# Shaping a minibinder against an ArsR family regulator

The starting design is a 72-residue minibinder that lays its fourth β-strand alongside a strand of its target, an ArsR family transcriptional regulator from the Terrabacteria group. All structures and binding effects here are computed predictions, not measurements.

Target: MKEVFYIDRFEQADALLKPQRVEVLRQLAVPKSCTEVGSVLGQSPQRVYYHVKKLVDAGLVTLVSERRVRGIQEGVYQASAQSYWLSPQLVGTVGTRKVQDELSLGYLLNLVEEVHDDLARIDGGPTLGVSGEIRLPQGNRKAFLDDLRTTLQELFARHGGAEGEAFRLAVACYPKETADD

Starting binder: MKRKVELEDTEDYKAEVVFFEEDGILSAIVLIYDKKSGGLLIVPLGETQEELSKYINKSDDEIAKEAWKNLR

This is the structural model for those sequences.
Amino acid sequence: MKEVFYIDRFEQADALLKPQRVEVLRQLAVPKSCTEVGSVLGQSPQRVYYHVKKLVDAGLVTLVSERRVRGIQEGVYQASAQSYWLSPQLVGTVGTRKVQDELSLGYLLNLVEEVHDDLARIDGGPTLGVSGEIRLPQGNRKAFLDDLRTTLQELFARHGGAEGEAFRLAVACYPKETADD
Amino acid sequence: MKRKVELEDTEDYKAEVVFFEEDGILSAIVLIYDKKSGGLLIVPLGETQEELSKYINKSDDEIAKEAWKNLR
Repeated sequence: MKEVFYIDRFEQADALLKPQRVEVLRQLAVPKSCTEVGSVLGQSPQRVYYHVKKLVDAGLVTLVSERRVRGIQEGVYQASAQSYWLSPQLVGTVGTRKVQDELSLGYLLNLVEEVHDDLARIDGGPTLGVSGEIRLPQGNRKAFLDDLRTTLQELFARHGGAEGEAFRLAVACYPKETADD
Repeated sequence: MKRKVELEDTEDYKAEVVFFEEDGILSAIVLIYDKKSGGLLIVPLGETQEELSKYINKSDDEIAKEAWKNLR
């Protein structure tokens, strides 16, 4: 495992800079299988493998051995480095893309699927559902979404804690074309 | 969700820690921006989920004080 990995492609930076993949990558500072990582993170091995595959494709994780457990072959993976260097050119590109990542349609579609699956498992009583529409002048769209992001970050910082009941907050804001009346 | 806390801002570099939460998984990275080259060093923070939960509930001053100590 290297001390510093030099990232020279945007795809590598993009693969790294996702919350779930950062934690998967941290767990793989020591060689682990997807089952072992899943145990630590409370995630299925298949869900962990999805992230591990993205990291392997980006060169940020390597398959270091294979092991047979009850007749099933499983891979053992390790992070390629302890830290990551982005060139000045990539820093500019990643910064722009990272700000817009929460606005991407792909991210939003995945969020909706996850919320749907979560709600299907709840045996009752979600406490708050909010829906509304807003008309935004073209020049105000970015400002509104930035203000929304900041407001939610401040709300979490002000109220969040390690103790108490766990709640998930998911927010989707997207252009709505009124095709049917 | 993201939370950013400035750790240090010197003539040579700027350091901050960023906390993420997605799908109930907390993550944290230390970002060290090299002012001379314009490059960025990214260091995943080696804490447990329980320890990361404690960090995100602390004030910015407390986080800056403790996160810098944990970088070694």

Binder Leu40 and Ile42 form backbone hydrogen bonds with target Leu86 and Tyr84, while the binder's sheet rests against a target helix bearing Pro19, Val22, Glu23 and Arg26. Each mutant is built from and compared with the reference, the best design so far.

## The paired strand and nearby sheet

Problem: Do G38P and L41F make the binder stick better?

Solution: No, predicted binding is worse. Binder Gly38 grazes target Pro88 and Val91, and binder Leu41 lies against target Ser83, Tyr84 and Trp85. The mutant cannot be placed reliably; a stiffer backbone or bulkier ring may disturb strand pairing.

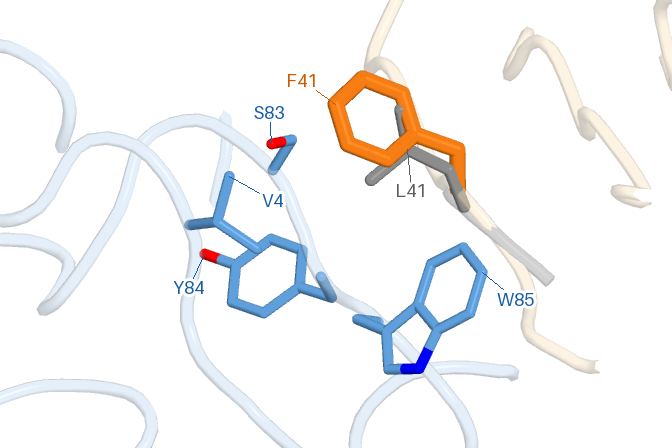
L41F overlaid on the earlier pose, with the old side chain gray, the new orange, and target Val4, Ser83, Tyr84 and Trp85 blue. Only one of the repeated predictions is pictured each time, with dashes for its possible hydrogen bonds; only those that persist from model to model count as bonds in the text.

Problem: With F20L and E47R, is the complex more or less stable?

Solution: Less stable, the prediction says. Binder Phe20 covers target Pro19, and the backbone of loop residue Glu47 hydrogen-bonds to target Arg26. Aromatic rings suit proline, but with no dependable mutant pose, neither substitution can be blamed alone.

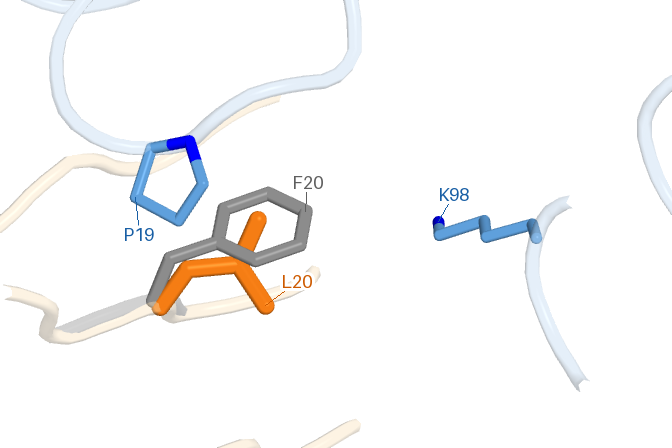
F20L overlaid on the earlier pose, near target Pro19 and Lys98.

Problem: Is binding preserved with L40M and E47K?

Solution: Preserved and improved in the model, making this the reference. Both positions keep their backbone bonds. The pose shifts, the longer Met40 reaches target Thr96, and binder Phe20 meets target Leu103. The added packing may explain the gain.

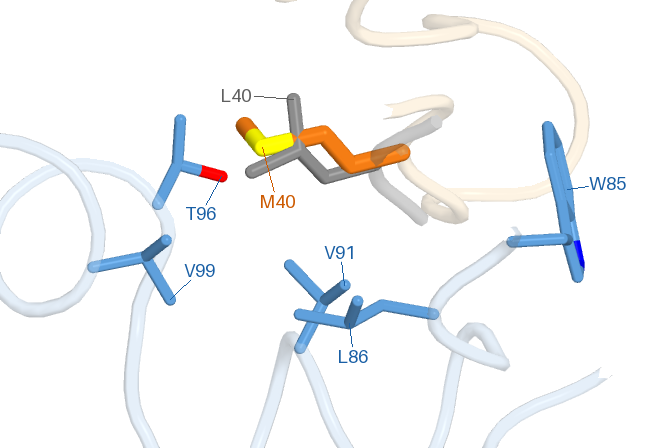
L40M near target Leu86 and Thr96, with the old binder overlaid on the new pose.

## Against the target helix

Problem: Does P44T tighten binding?

Solution: No, predicted binding weakens. Binder Pro44, on the fourth strand, rests against target Tyr84, whereas threonine only brushes target Val22. Losing the contact with the aromatic ring is the likely cost.

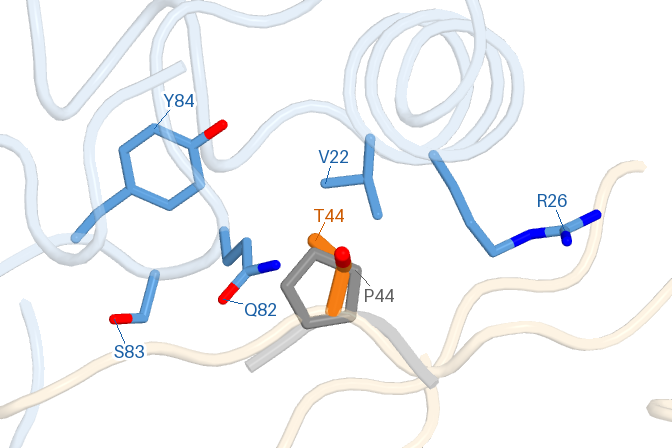
P44T near target Val22, Arg26 and Tyr84.

Problem: Would E22L and D60E raise or lower the complex's stability?

Solution: They lower its computed stability sharply. Binder Glu22, on the second strand, touches target Pro19, while Asp60 in the second helix has no lasting target contact. That casts suspicion on E22L, but no trustworthy pose emerges to explain the loss.

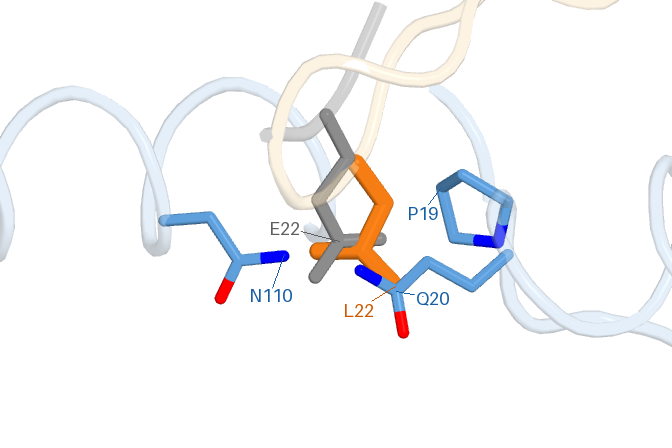
E22L overlaid on the earlier pose, near target Pro19, Gln20 and Asn110.

Problem: Does binding survive R3K and K47E?

Solution: Yes, predicted binding is essentially preserved, and the reference stays. Binder position 3 makes no lasting contact either way. Position 47 holds target Arg26 through its backbone, which may be why reversing its charge matters little here.

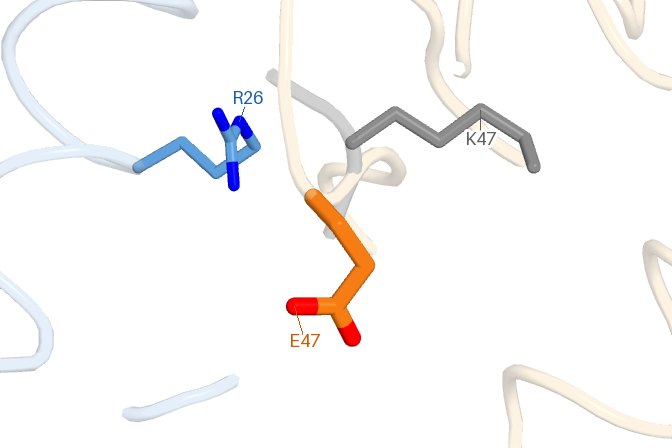
K47E beside target Arg26.

Problem: Does P44I help the binder stick?

Solution: Yes, predicted binding improves greatly, and this becomes the reference. Where proline meets only target Tyr84, isoleucine also reaches Val22, Leu25 and Arg26, apparently filling a largely hydrophobic pocket between helix and strand. It also has the backbone NH that proline lacks, and gains a backbone hydrogen bond with target Gln82. Binder Val43 loses contact with target Ser83.

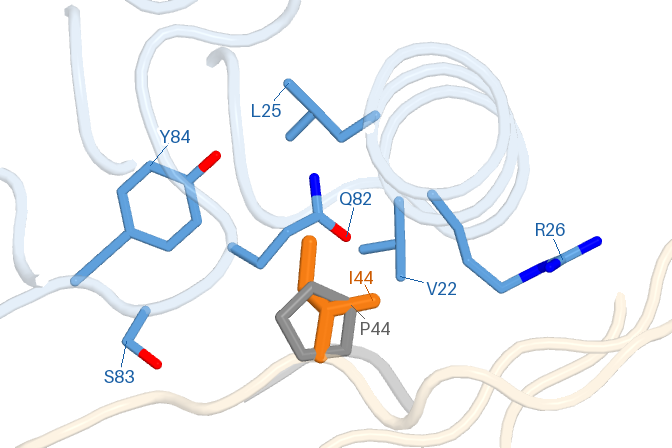
P44I among target Val22, Leu25, Arg26, Gln82 and Tyr84.

Problem: With S27A and G46D, is the complex more or less stable?

Solution: Far more stable in the model, so both carry forward. On the third strand, Ala27 gives up serine's hydrogen bond to the target Pro19 backbone but still nestles against Pro19 and Val22. In the loop, Asp46 forms a salt bridge with target Arg26, which glycine only skims. Binder Ile25 also gains contact with Pro19. Charge pairing and a less polar sheet may both contribute.

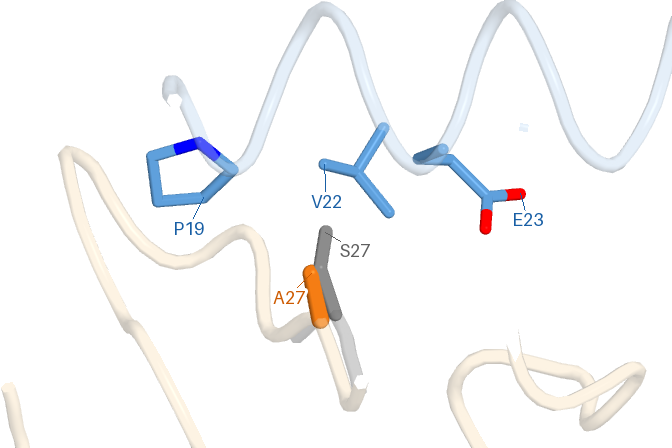
S27A near target Pro19, Val22 and Glu23.

Problem: Is binding preserved with A27G and K47Q?

Solution: No, predicted binding falls steeply. Gly27 loses alanine's contacts with target Pro19 and Val22, and binder Ile25 also leaves Pro19. Gln47 keeps the backbone bond to target Arg26, so the missing methyl group is the likelier cause.

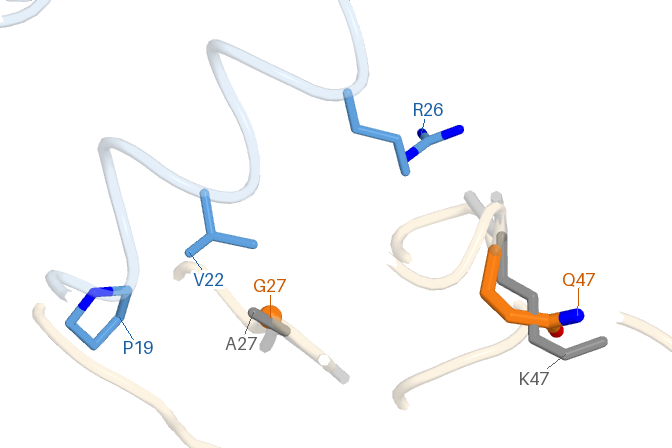
A27G and K47Q with target Pro19, Val22 and Arg26.

## Along the fourth strand

Problem: Do I44T and K47E strengthen binding?

Solution: No, modelled binding is far worse. Threonine is branched like isoleucine but smaller and polar; it loses target Leu25, Tyr84 and the Gln82 bond, and scarcely reaches Val22 and Arg26. Glu47 retains its backbone bond, pointing to the underfilled pocket.

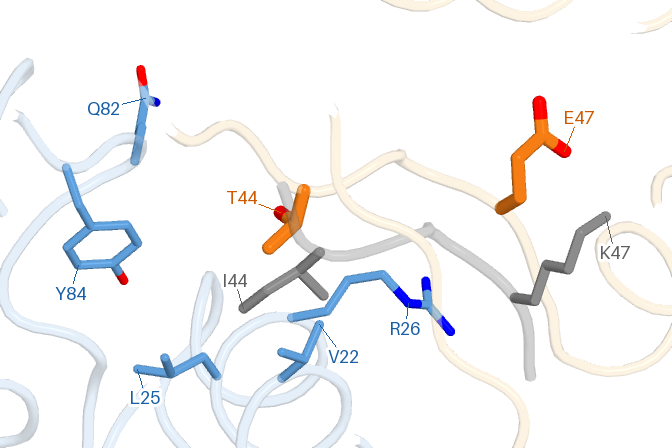
I44T and K47E with target Val22, Leu25, Arg26 and Tyr84.

Problem: Would M40I and I44S leave the complex more or less stable?

Solution: Much less stable, by prediction. Ile40 adds packing against target Leu86 and Val91, while Ser44 adds hydrogen bonds to target Gln82 but abandons the pocket. These gains apparently cannot replace the hydrophobic contacts of Ile44.

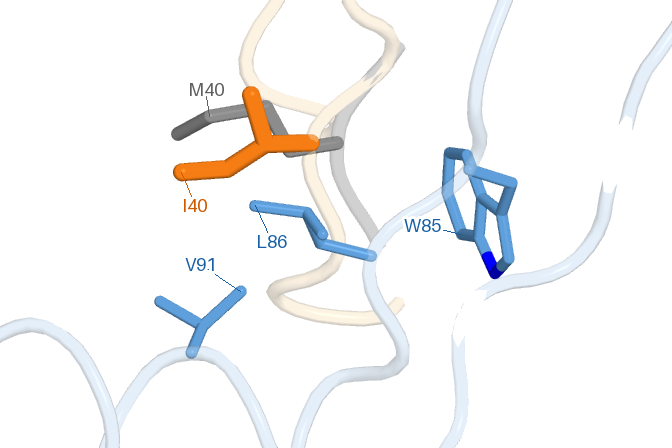
M40I near target Trp85, Leu86 and Val91, with the old binder overlaid on the new pose.

Problem: Does binding hold up with M40E?

Solution: Yes, computed binding is about the same, and the reference keeps Met40. Glutamate makes the same backbone bond with target Leu86, suggesting that strand pairing matters more here than the side chain.

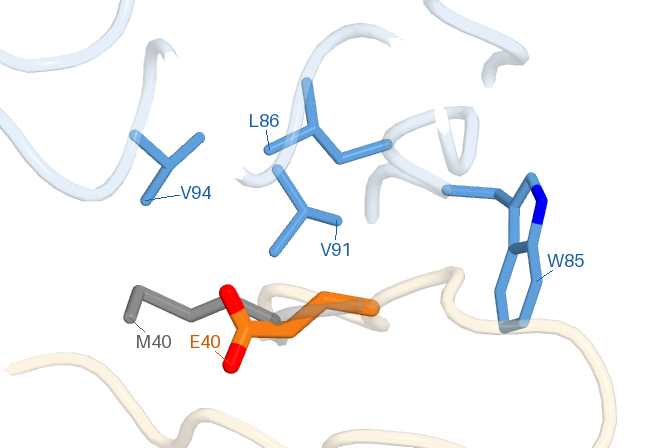
M40E near target Trp85, Leu86, Val91 and Val94.

Problem: Do L41Y and I42N improve the binder's grip?

Solution: No, the predicted grip is far weaker, and no reliable pose appears. In the reference, binder Leu41 touches target Trp85, and binder Ile42 sits against target Leu16 and Leu86. Polar asparagine probably suits those leucines poorly, though tyrosine's bulk could also interfere.

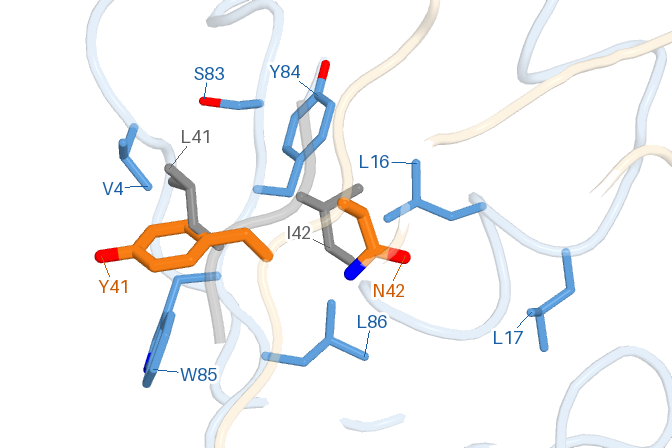
L41Y and I42N with target Leu16, Tyr84, Trp85 and Leu86.

## The loop beside target Arg26

Problem: With L45R and K47N, does the complex gain or lose stability?

Solution: It loses a great deal in the model. Position 45 still grazes target Arg26 and position 47 keeps its backbone bond, but binder Ile25 slips off target Pro19. Repulsion between the arginines is plausible, although the contacts do not explain so large a drop.

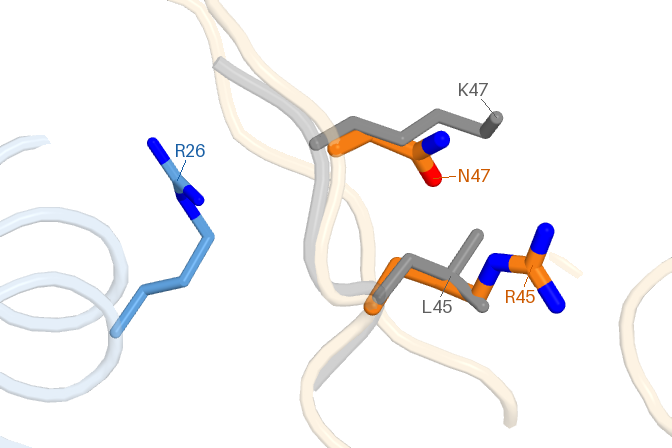
L45R and K47N beside target Arg26.

Problem: Is binding preserved with K14N and L45M?

Solution: Yes, predicted binding hardly moves, and the reference stands. Binder position 14, on the second strand, has no lasting target contact, and Met45, uncharged like leucine, still only skims target Arg26. Binder Asp23 approaches the like-charged target Glu114 without evident cost.

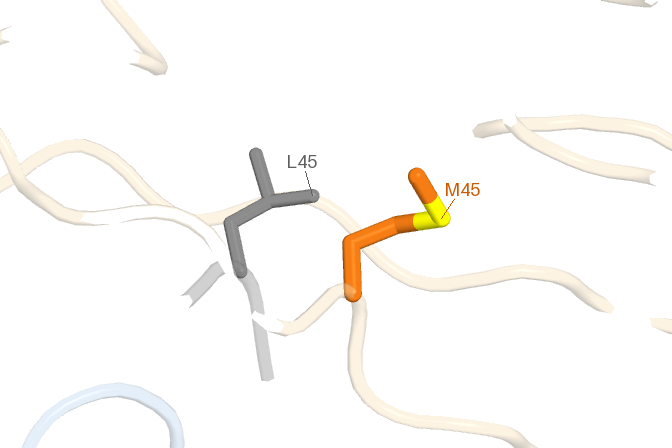
L45M, with no target residue close enough to draw.

## Across the face of the sheet

Problem: Do F20Y and D23P make the binder stick better?

Solution: No, modelled binding is worse. Tyr20 still covers target Pro19, while loop position 23 loses a faint contact with target Arg47. These small changes leave the cause unclear; proline may strain the loop, or the added hydroxyl may fit poorly.

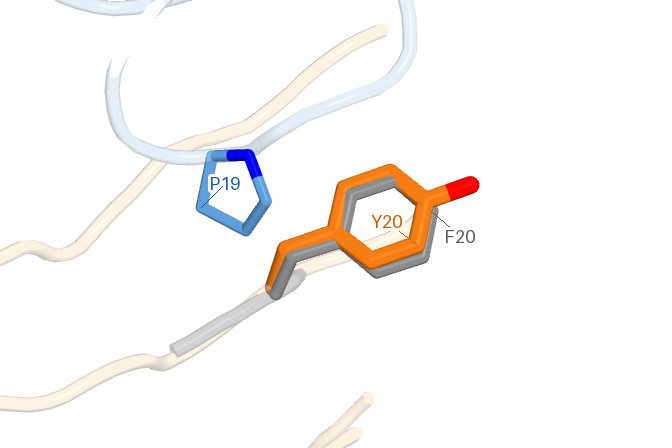
F20Y beside target Pro19, with the old binder overlaid on the new pose.

Problem: Would D23H and I29K make the complex more or less stable?

Solution: Far less stable, as computed. His23 trades a glancing contact with target Arg47 for similarly faint ones with Asp118 and Arg121. On the third strand, Lys29 hydrogen-bonds to the target Leu16 backbone but loses isoleucine's packing against target Val22. Placing a charge in this nonpolar patch is probably costly.

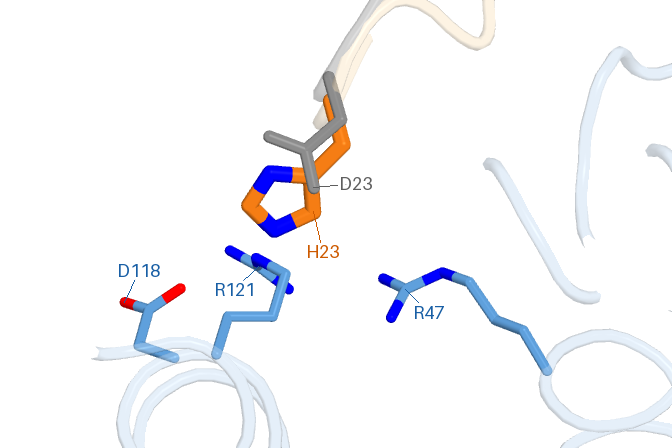
D23H with target Arg47, Asp118 and Arg121, the old binder overlaid on the new pose.

Problem: Is binding retained with I42L and I44R?

Solution: No, predicted binding is greatly reduced. Leu42 keeps its backbone bond but leans on target Tyr84 instead of Leu16 and Leu86. Arg44 hydrogen-bonds with target Ala81, Gln82 and Tyr84, yet loses Val22 and Arg26. Extra polar bonds seem a poor exchange for hydrophobic fit, though either substitution could be responsible.

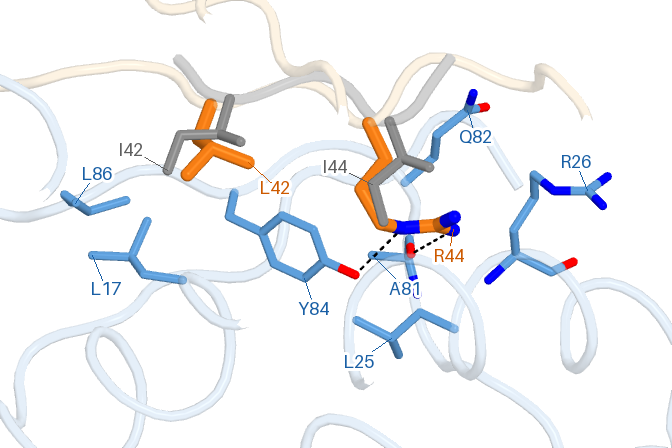
I42L and I44R with target Leu25, Ala81, Gln82, Tyr84 and Leu86.

## What this target wants

The best design carries S27A, L40M, P44I, G46D and E47K. It is predicted to bind far better than the start, with a confidently modelled interface.

Final binder: MKRKVELEDTEDYKAEVVFFEEDGILAAIVLIYDKKSGGMLIVILDKTQEELSKYINKSDDEIAKEAWKNLR

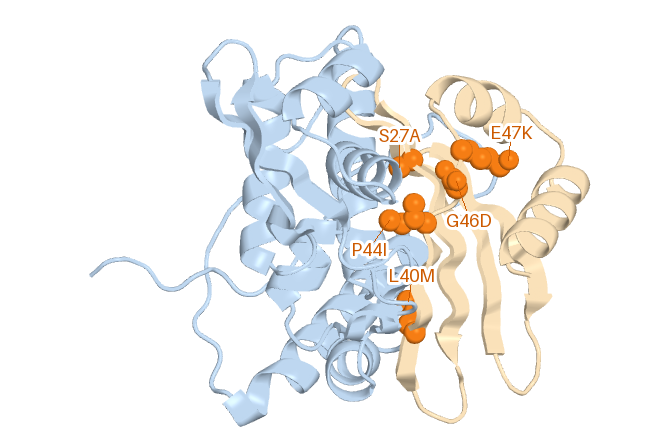
The final complex, with the target pale blue, the binder pale orange and side chains that differ from the start as orange spheres.

The predictions favor a binder strand whose positions 40, 42 and 44 pair with the backbone of target Leu86, Tyr84 and Gln82. The clearest side-chain preference is isoleucine at 44, filling the pocket formed by target Val22, Leu25, Arg26 and Tyr84.

With less certainty, because the evidence comes from paired substitutions, they favor binder Phe20, Glu22, Ala27 and Ile29 over target Pro19 and Val22, aliphatic Leu41 and Ile42 along the binder strand, and an acidic residue at 46 facing target Arg26. Binder positions 40 and 47 bond through their backbones and tolerate some variation.

The models argue against proline or polar residues at binder position 44, glycine at 27, asparagine at 42, aromatic bulk at 41, and positive charge at 29 or 45. Above all, avoid trading snug hydrophobic packing for extra hydrogen bonds.